User: The target is the sulfurtransferase-like selenium metabolism protein YedF from Clostridia, possibly a single domain of it.

Target sequence: MDIHDLASKLAPFFASKEEIAGTVLFIQGESLGRGDEELGKILMKSFLTTLAGMDEVPEALLFVNSGVKLVVEGSTVLGPLKILEEKGVYLGSCGTCLDYFKLKDKVVAGEVTNMGNILNYLTKSLKVISL

Starting minibinder: SLKERKRALVEIAVEYMAQFFEEYSEEEIERMLSRSSKRFRRFMRRMRRAHRESLESMRRFASKFSLSILIRFMREFLEGLRGLEEERKRAAAQ

Model: All structures and effects on binding discussed here are computed predictions, and none has been measured.

User: What does Lys38Tyr do in the binder's third helix, where the lysine has no steady contact with the target?

Model: Predicted affinity is essentially unchanged. The tyrosine only grazes target Glu85 and Glu111, perhaps too lightly to matter, and the starting design stays in place.

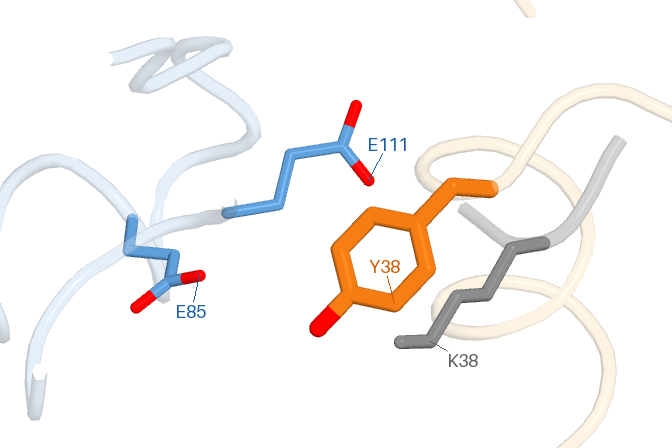
Lys38Tyr near target Glu85 and Glu111, with the old side chain gray, the new one orange and target residues blue. Throughout, dashed lines are the polar contacts of just the one model drawn; some don't hold up in repeat predictions, and the text doesn't count them.

User: Binder Arg5, in the first helix, rests on target Phe13 and hydrogen-bonds to Ser16. What about Arg5Trp?

Model: It ranks about the same. Tryptophan lies against both target residues but loses the hydrogen bond, possibly an even trade.

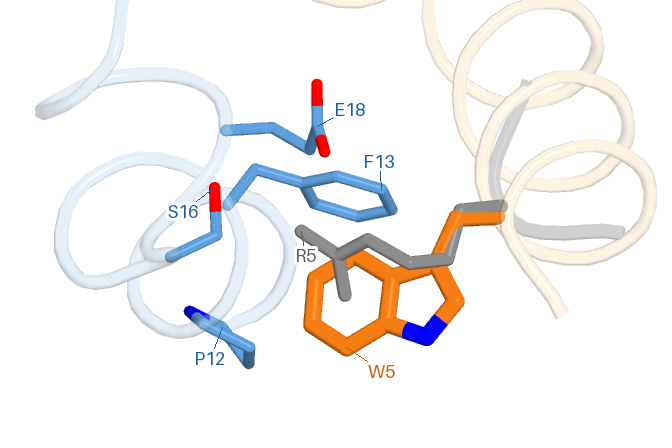
Arg5Trp beside target Pro12, Phe13, Ser16 and Glu18.

User: And Leu2Ile+Phe20Ala+Leu67Trp? In the first helix, Leu2 brushes target Glu56 and Phe20 brushes target Met1. In the fifth, Leu67 meets target Phe13, and its backbone hydrogen-bonds to Glu56.

Model: No real change in affinity is expected. Ile2 has no steady contact, Ala20 still brushes target Met1, and Trp67 keeps target Phe13 without the hydrogen bond. These positions seem tolerant here.

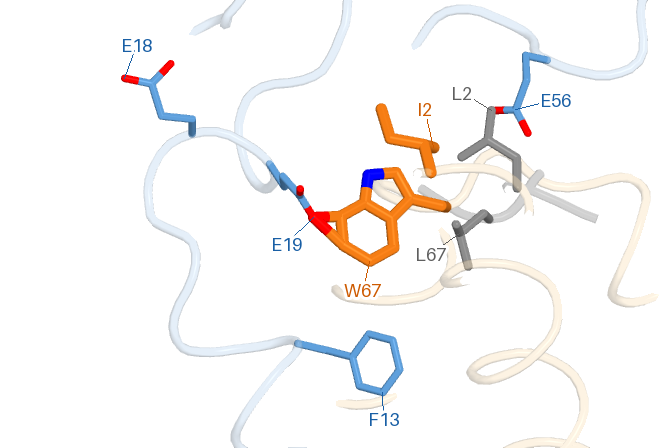
Leu67Trp and Leu2Ile with target Phe13, Glu18, Glu19 and Glu56.

User: How does Arg5Trp+Arg72Lys fare? Arg5 touches target Phe13 and Ser16, while Arg72, in the fifth helix, forms a salt bridge with target Glu59.

Model: It ranks level with the start. Lysine keeps the charge and the bridge. Trp5 spreads over target Pro12, Phe13, Ser16 and Ile20, yet the broader contact brings no predicted gain.

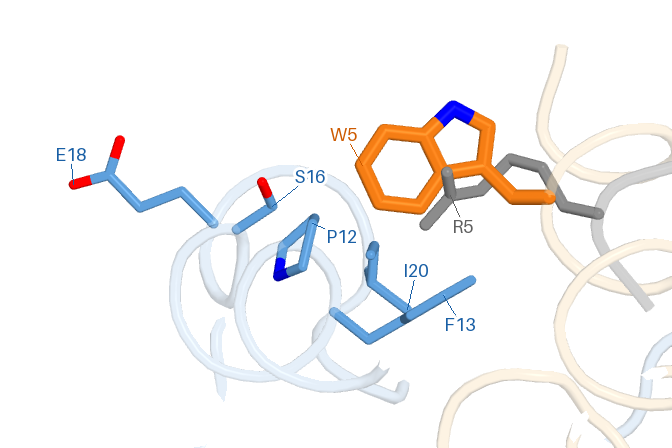
Arg5Trp among target Pro12, Phe13, Ser16, Glu18 and Ile20.

User: Leu9, in the first helix, sits against target Phe13. Does Leu9Met matter?

Model: Predicted binding holds steady. Methionine also reaches target Leu10, while binder Leu67 loses its backbone hydrogen bond. Either hydrophobic side chain seems to suit this nonpolar patch.

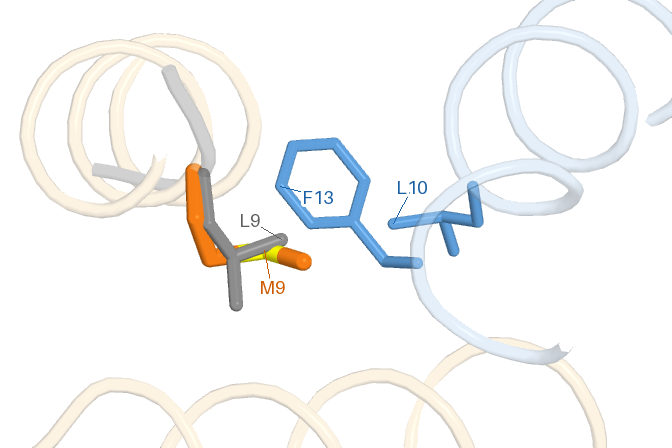
Leu9Met next to target Leu10 and Phe13.

User: What about Phe65Val, in the loop before the fifth helix? The ring lies on target Lys87 and Gly88.

Model: The ranking hardly moves. Valine only skims target Lys87, and binder Arg42 gains a salt bridge with target Glu85. The ring appears dispensable.

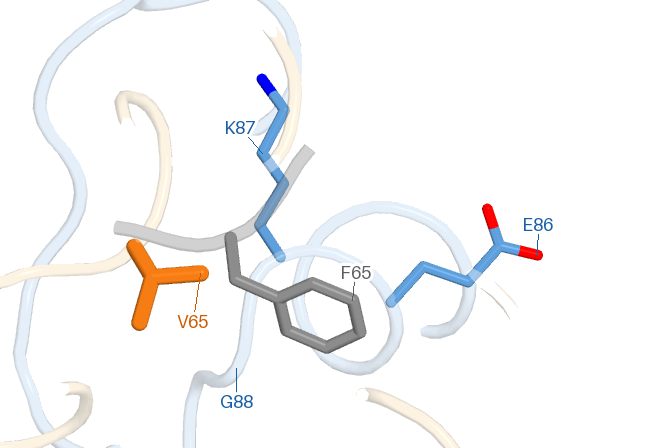
Phe65Val beside target Glu86, Lys87 and Gly88.

User: And Glu15Met+Ile69Pro? Glu15, in the first helix, grazes target Lys9, and Ile69, early in the fifth, covers target Gly88 and Val89.

Model: Predicted affinity is similar again. Met15 makes no steady contact and Pro69 keeps only target Gly88, while binder Ser66 gains hydrogen bonds to the target backbone at Asp55 and Lys87. Proline is often tolerated near the start of a helix, which may apply here.

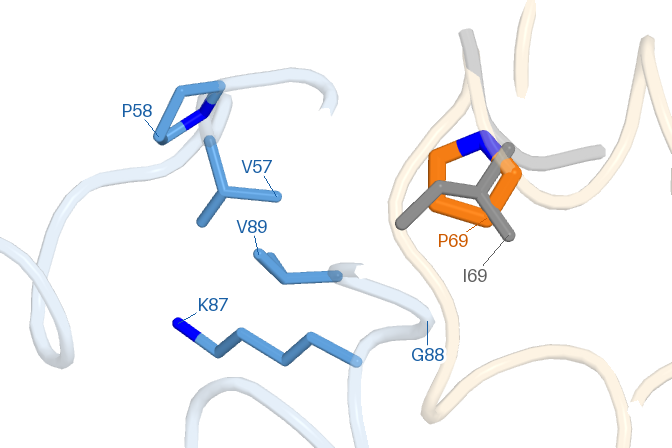
Ile69Pro with target Val57, Pro58, Lys87, Gly88 and Val89.

User: What happens with Ile12Gln+Ser66Leu+Arg75Phe? Ile12, in the first helix, touches target Lys9. Ser66, in the loop, touches target Glu56, and Arg75, in the fifth helix, touches target Phe14.

Model: This mutant ranks far worse and is dropped. The prediction cannot place it reliably on the target, so there are no contacts to interpret and no single change can be blamed.

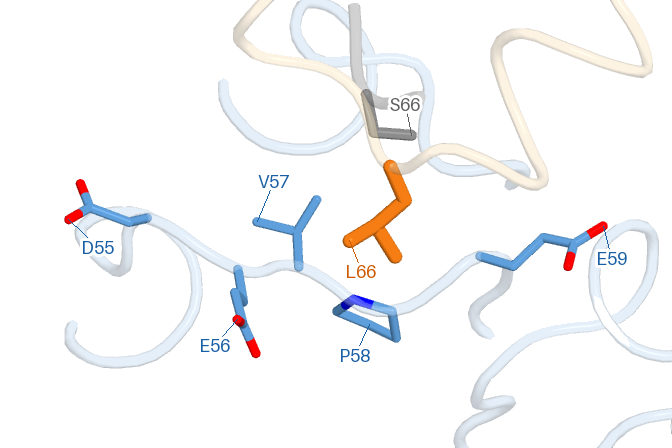
Ser66Leu with target Asp55, Glu56, Val57, Pro58 and Glu59.

User: How about Tyr16Met+Lys38Tyr+Phe65Val? Tyr16, in the first helix, lies against target Met1, Leu6 and Lys9 and hydrogen-bonds to Asp5 and Lys9. Lys38 has no steady partner, and Phe65 covers target Lys87 and Gly88.

Model: The combination is predicted to boost binding and becomes the best design so far. Met16 keeps target Met1 and Leu6 without the hydrogen bonds, Tyr38 settles on target Tyr90 and Glu111, and Val65 rests on target Lys87. Binder Glu15 and Arg42 gain salt bridges with target Lys9 and Glu85, respectively.

Flexible methionine may fit the nonpolar patch more easily. However, although the other two changes are each neutral alone, Tyr16Met is never tested alone, so the gain could depend on the combination.

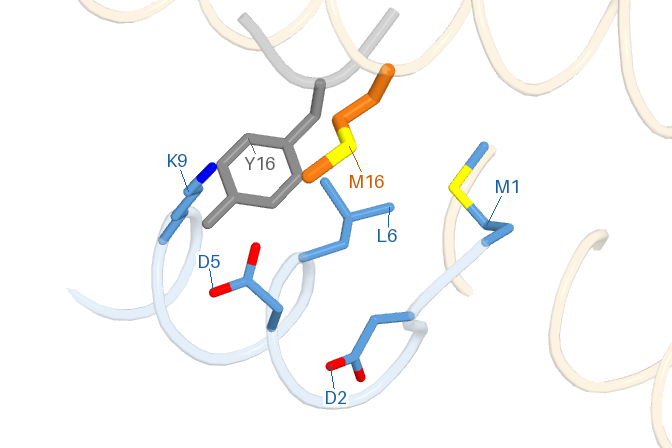
Tyr16Met among target Met1, Asp2, Asp5, Leu6 and Lys9.

User: On that new background, what does Arg72Lys do? The arginine still pairs with target Glu59.

Model: Predicted affinity is higher, and the change is carried forward. Lysine touches target Glu59 and now also Glu19, hydrogen-bonding to the latter's backbone. Its smaller charged tip may fit better between these acidic residues. The same change brings no gain alongside Arg5Trp on the starting design, so the benefit seems to depend on context.

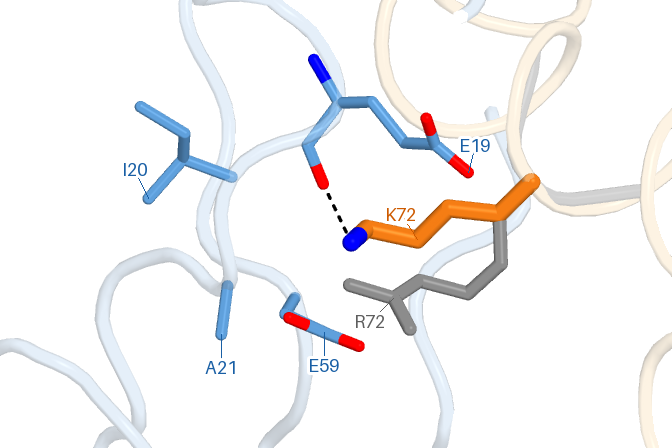
Arg72Lys near target Glu19, Ile20, Ala21 and Glu59.

User: What about Ile12Asp+Glu23Trp, both in the first helix? Ile12 leans on target Lys9, and Glu23 touches target Met1 and hydrogen-bonds to its backbone.

Model: The pair is expected to reduce affinity and is not kept. Asp12 makes only slight contact with target Lys9, despite their opposite charges. Trp23 touches target Met1 without the hydrogen bond, and binder Phe77 leaves target Leu6. Lost nonpolar packing or the lost bond could be responsible.

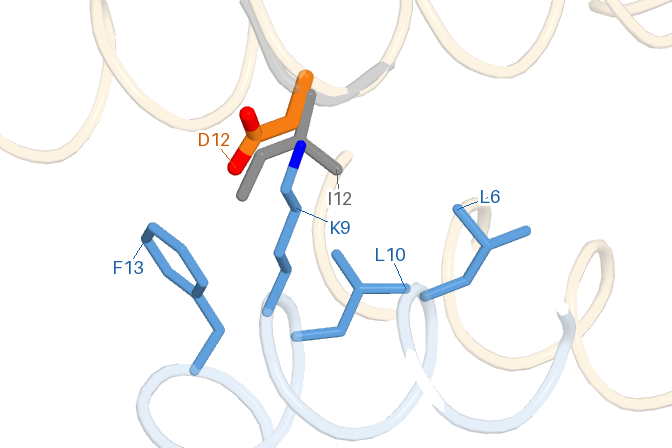
Ile12Asp with target Leu6, Lys9, Leu10 and Phe13.

User: Phe77, in the fifth helix, rests on target Leu6. And with Phe77Tyr?

Model: It ties with the best design so far, which stays. The ring keeps the same contact, and the added hydroxyl apparently contributes little.

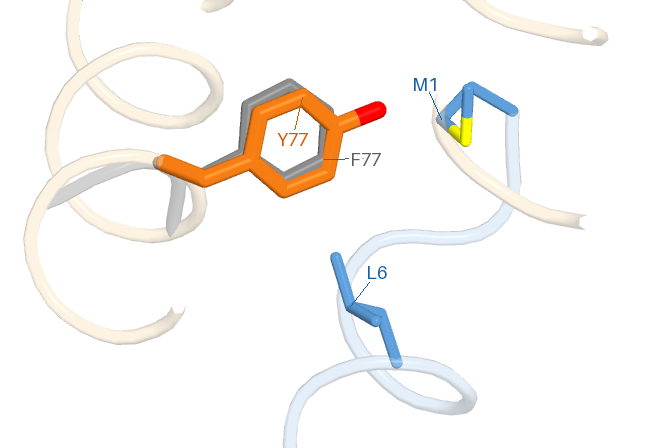
Phe77Tyr beside target Met1 and Leu6.

User: What does Leu2Arg+Arg5Trp do? At this stage Leu2 grazes target Glu18, while Arg5 touches target Phe13 and forms a salt bridge with Glu18.

Model: It is expected to enhance affinity, and both changes join the best design so far. Arg2 takes over the bridge to target Glu18, while Trp5 covers target Pro12, Phe13 and Ser16. Binder Ile71 also gains contact with target Glu18. Arg5Trp is neutral on the starting design, so a plausible reading is that the ring helps once another residue supplies the charge. Leu2Arg alone is untested.

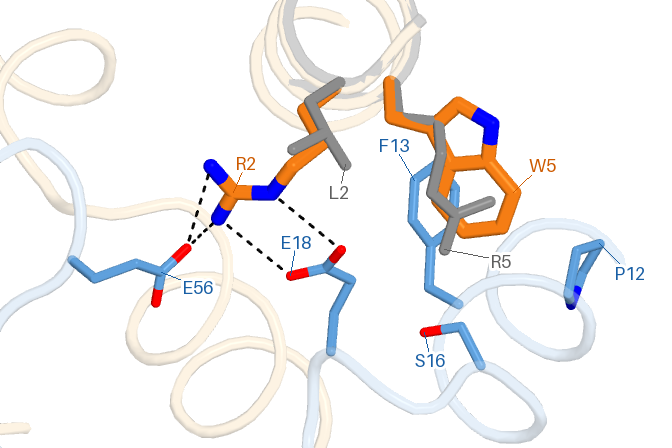
Arg5Trp and Leu2Arg with target Pro12, Phe13, Ser16, Glu18 and Glu56.

User: And Lys64Gln+Val65Phe? Lys64, in the fourth helix, forms a salt bridge with target Glu86, and Val65 rests on target Lys87.

Model: Predicted affinity is much lower, so both are discarded. Uncharged Gln64 only brushes target Glu86 and Lys87, while Phe65 regains target Gly88. Binder Ser66 and Glu23 lose their hydrogen bonds to the backbone of target Lys87 and Met1. The missing salt bridge is a likely cause, since phenylalanine and valine rank alike on the starting design, but the ring may fit less well now.

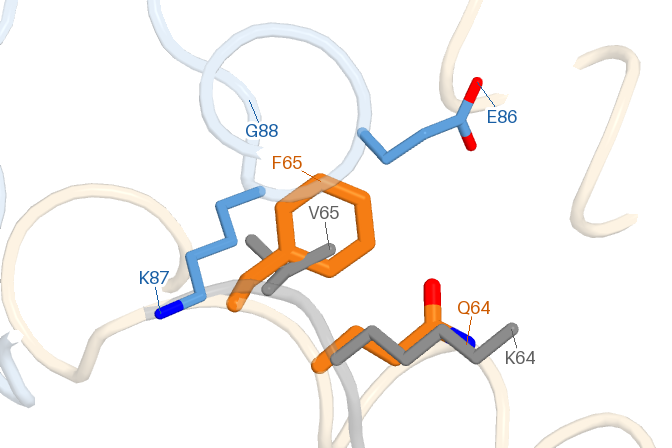
Val65Phe and Lys64Gln beside target Glu86, Lys87 and Gly88.

User: Arg2 pairs with target Glu18. How does Arg2Lys compare?

Model: It ranks about equally, and arginine stays. Lysine bridges to both target Glu18 and Glu56, suggesting that either positive side chain serves this acidic spot.

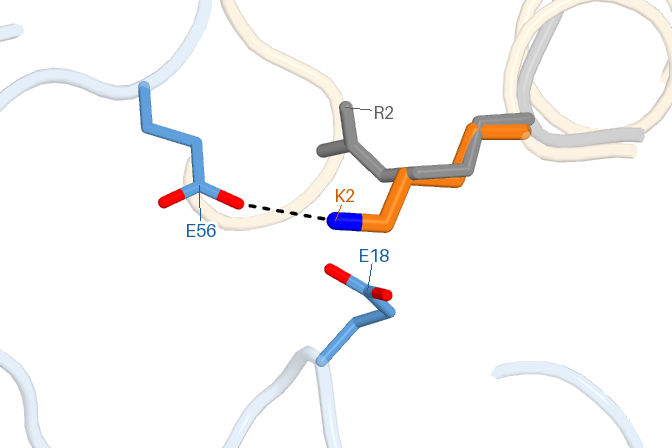
Arg2Lys near target Glu18 and Glu56.

User: What about Glu23Arg+Ile71Thr? Glu23 hydrogen-bonds to the backbone of target Met1. Ile71, in the fifth helix, contacts target Phe13, Phe14, Glu18 and Glu19.

Model: This mutant is predicted to diminish binding and is set aside. Arg23 loses the hydrogen bond and merely skims target Asp2 and Ile3. Thr71 keeps the target phenylalanines but not the glutamates. Arginine cannot replace glutamate as a hydrogen-bond acceptor, and the smaller, more polar threonine may suit the aromatic patch less well. Either could explain the decline.

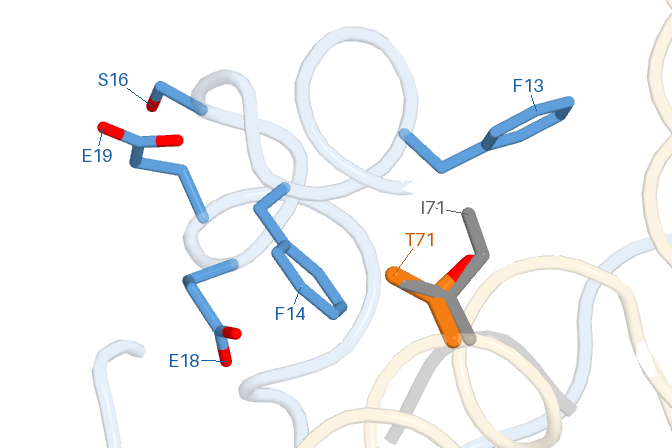
Ile71Thr among target Phe13, Phe14, Ser16, Glu18 and Glu19.

User: And Glu23Asp+Arg39Lys+Ser68Arg? Glu23 holds target Met1 as before. Arg39, in the third helix, hydrogen-bonds to the backbone of target Glu59 and Gly88, forms a salt bridge with Glu59 and lies on Tyr90. Ser68, in the fifth helix, grazes target Glu18.

Model: It ranks much worse and is not carried forward. The shorter Asp23 scarcely reaches target Met1, and Lys39 keeps its other contacts but loses the salt bridge. Arg68 meets target Ile20 and hydrogen-bonds to the backbone of Val57, while binder Lys72 no longer lies against target Glu19. Lost reach or crowding by the new arginine may contribute, but the effects cannot be separated.

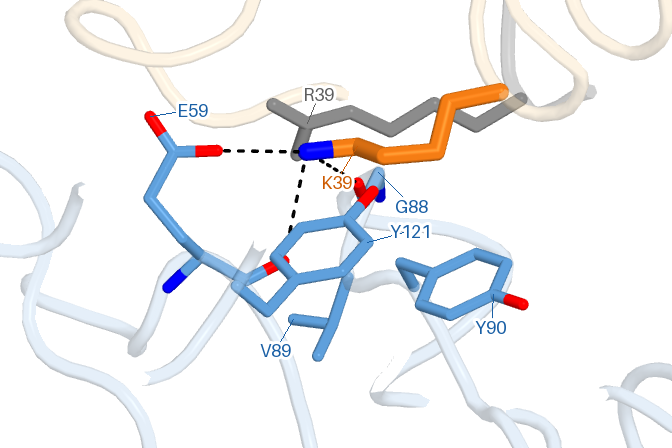
Arg39Lys with target Glu59, Gly88, Val89, Tyr90 and Tyr121.

User: What does Arg2Lys+Arg75Glu+Leu78Ala do? Arg2 pairs with target Glu18. In the fifth helix, Arg75 lies on target Phe14 and pairs with Glu19, while Leu78 contacts target Leu6, Ala7 and Phe14.

Model: It is predicted to diminish binding sharply and is dropped. Lys2 keeps its bridge, Glu75 stays on target Phe14 but pairs with Lys17 instead of Glu19, and Ala78 has no steady contact. Since Arg2Lys alone is neutral, the likely causes are the reversed charge near target Glu19, the hydrophobic packing lost with Leu78, or both.

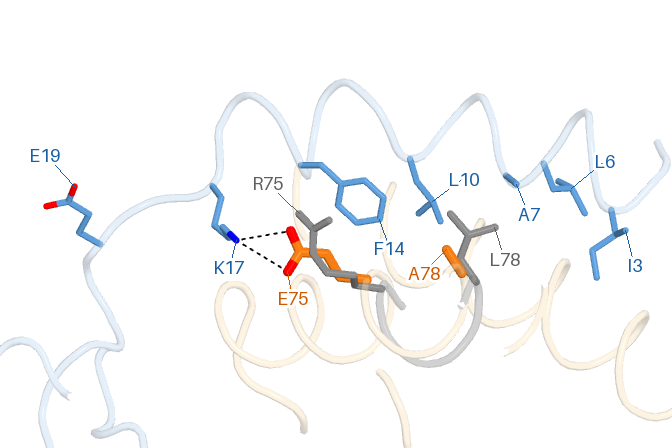
Arg75Glu and Leu78Ala with target Ile3, Leu6, Ala7, Leu10, Phe14, Lys17 and Glu19.

User: Which design ranks best overall?

Model: The one carrying Leu2Arg+Arg5Trp+Tyr16Met+Lys38Tyr+Phe65Val+Arg72Lys. It ranks far better than the start, and its interface is predicted with confidence.

Final sequence: SRKEWKRALVEIAVEMMAQFFEEYSEEEIERMLSRSSYRFRRFMRRMRRAHRESLESMRRFASKVSLSILIKFMREFLEGLRGLEEERKRAAAQ

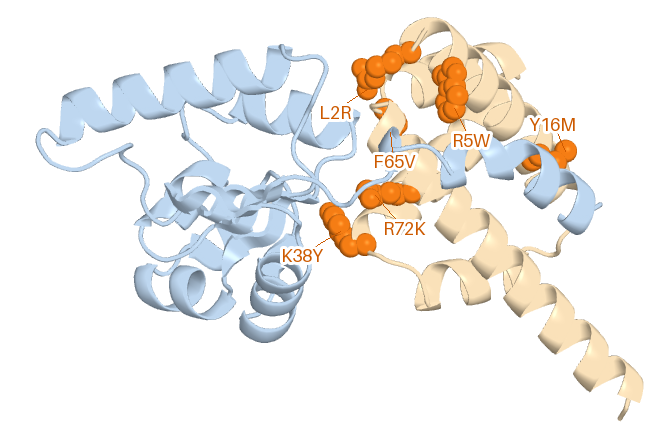
The whole final complex, with the target pale blue, the binder pale orange and side chains that differ from the start as orange spheres.

User: So what does this target want from a binder?

Model: The predictions favor hydrophobic cover for target Met1, Leu6, Leu10, Phe13 and Phe14, supplied by binder Trp5, Leu9, Met16, Ile71, Met74, Phe77 and Leu78. Methionine also serves at position 9, and tyrosine at 77.

Around that patch, they favor positive charges facing the target's glutamates: binder Arg2 or Lys2 at Glu18, Arg75 at Glu19, Lys72 between Glu19 and Glu59, Arg39 at Glu59, and Lys64 at Glu86. Binder Tyr38 lies on target Tyr90, a small valine suffices at position 65, and Glu23 reaches the backbone of target Met1, a bond that tryptophan, arginine and aspartate all lose.

The predictions argue against shrinking binder Ile12, Ile71 or Leu78 or making them polar, replacing Glu23, and removing the positive charge at 64 or 75. Those warnings all come from combined changes, so each is tentative. Extra contact alone often brings no predicted gain, and a change that is neutral in one setting can help in another.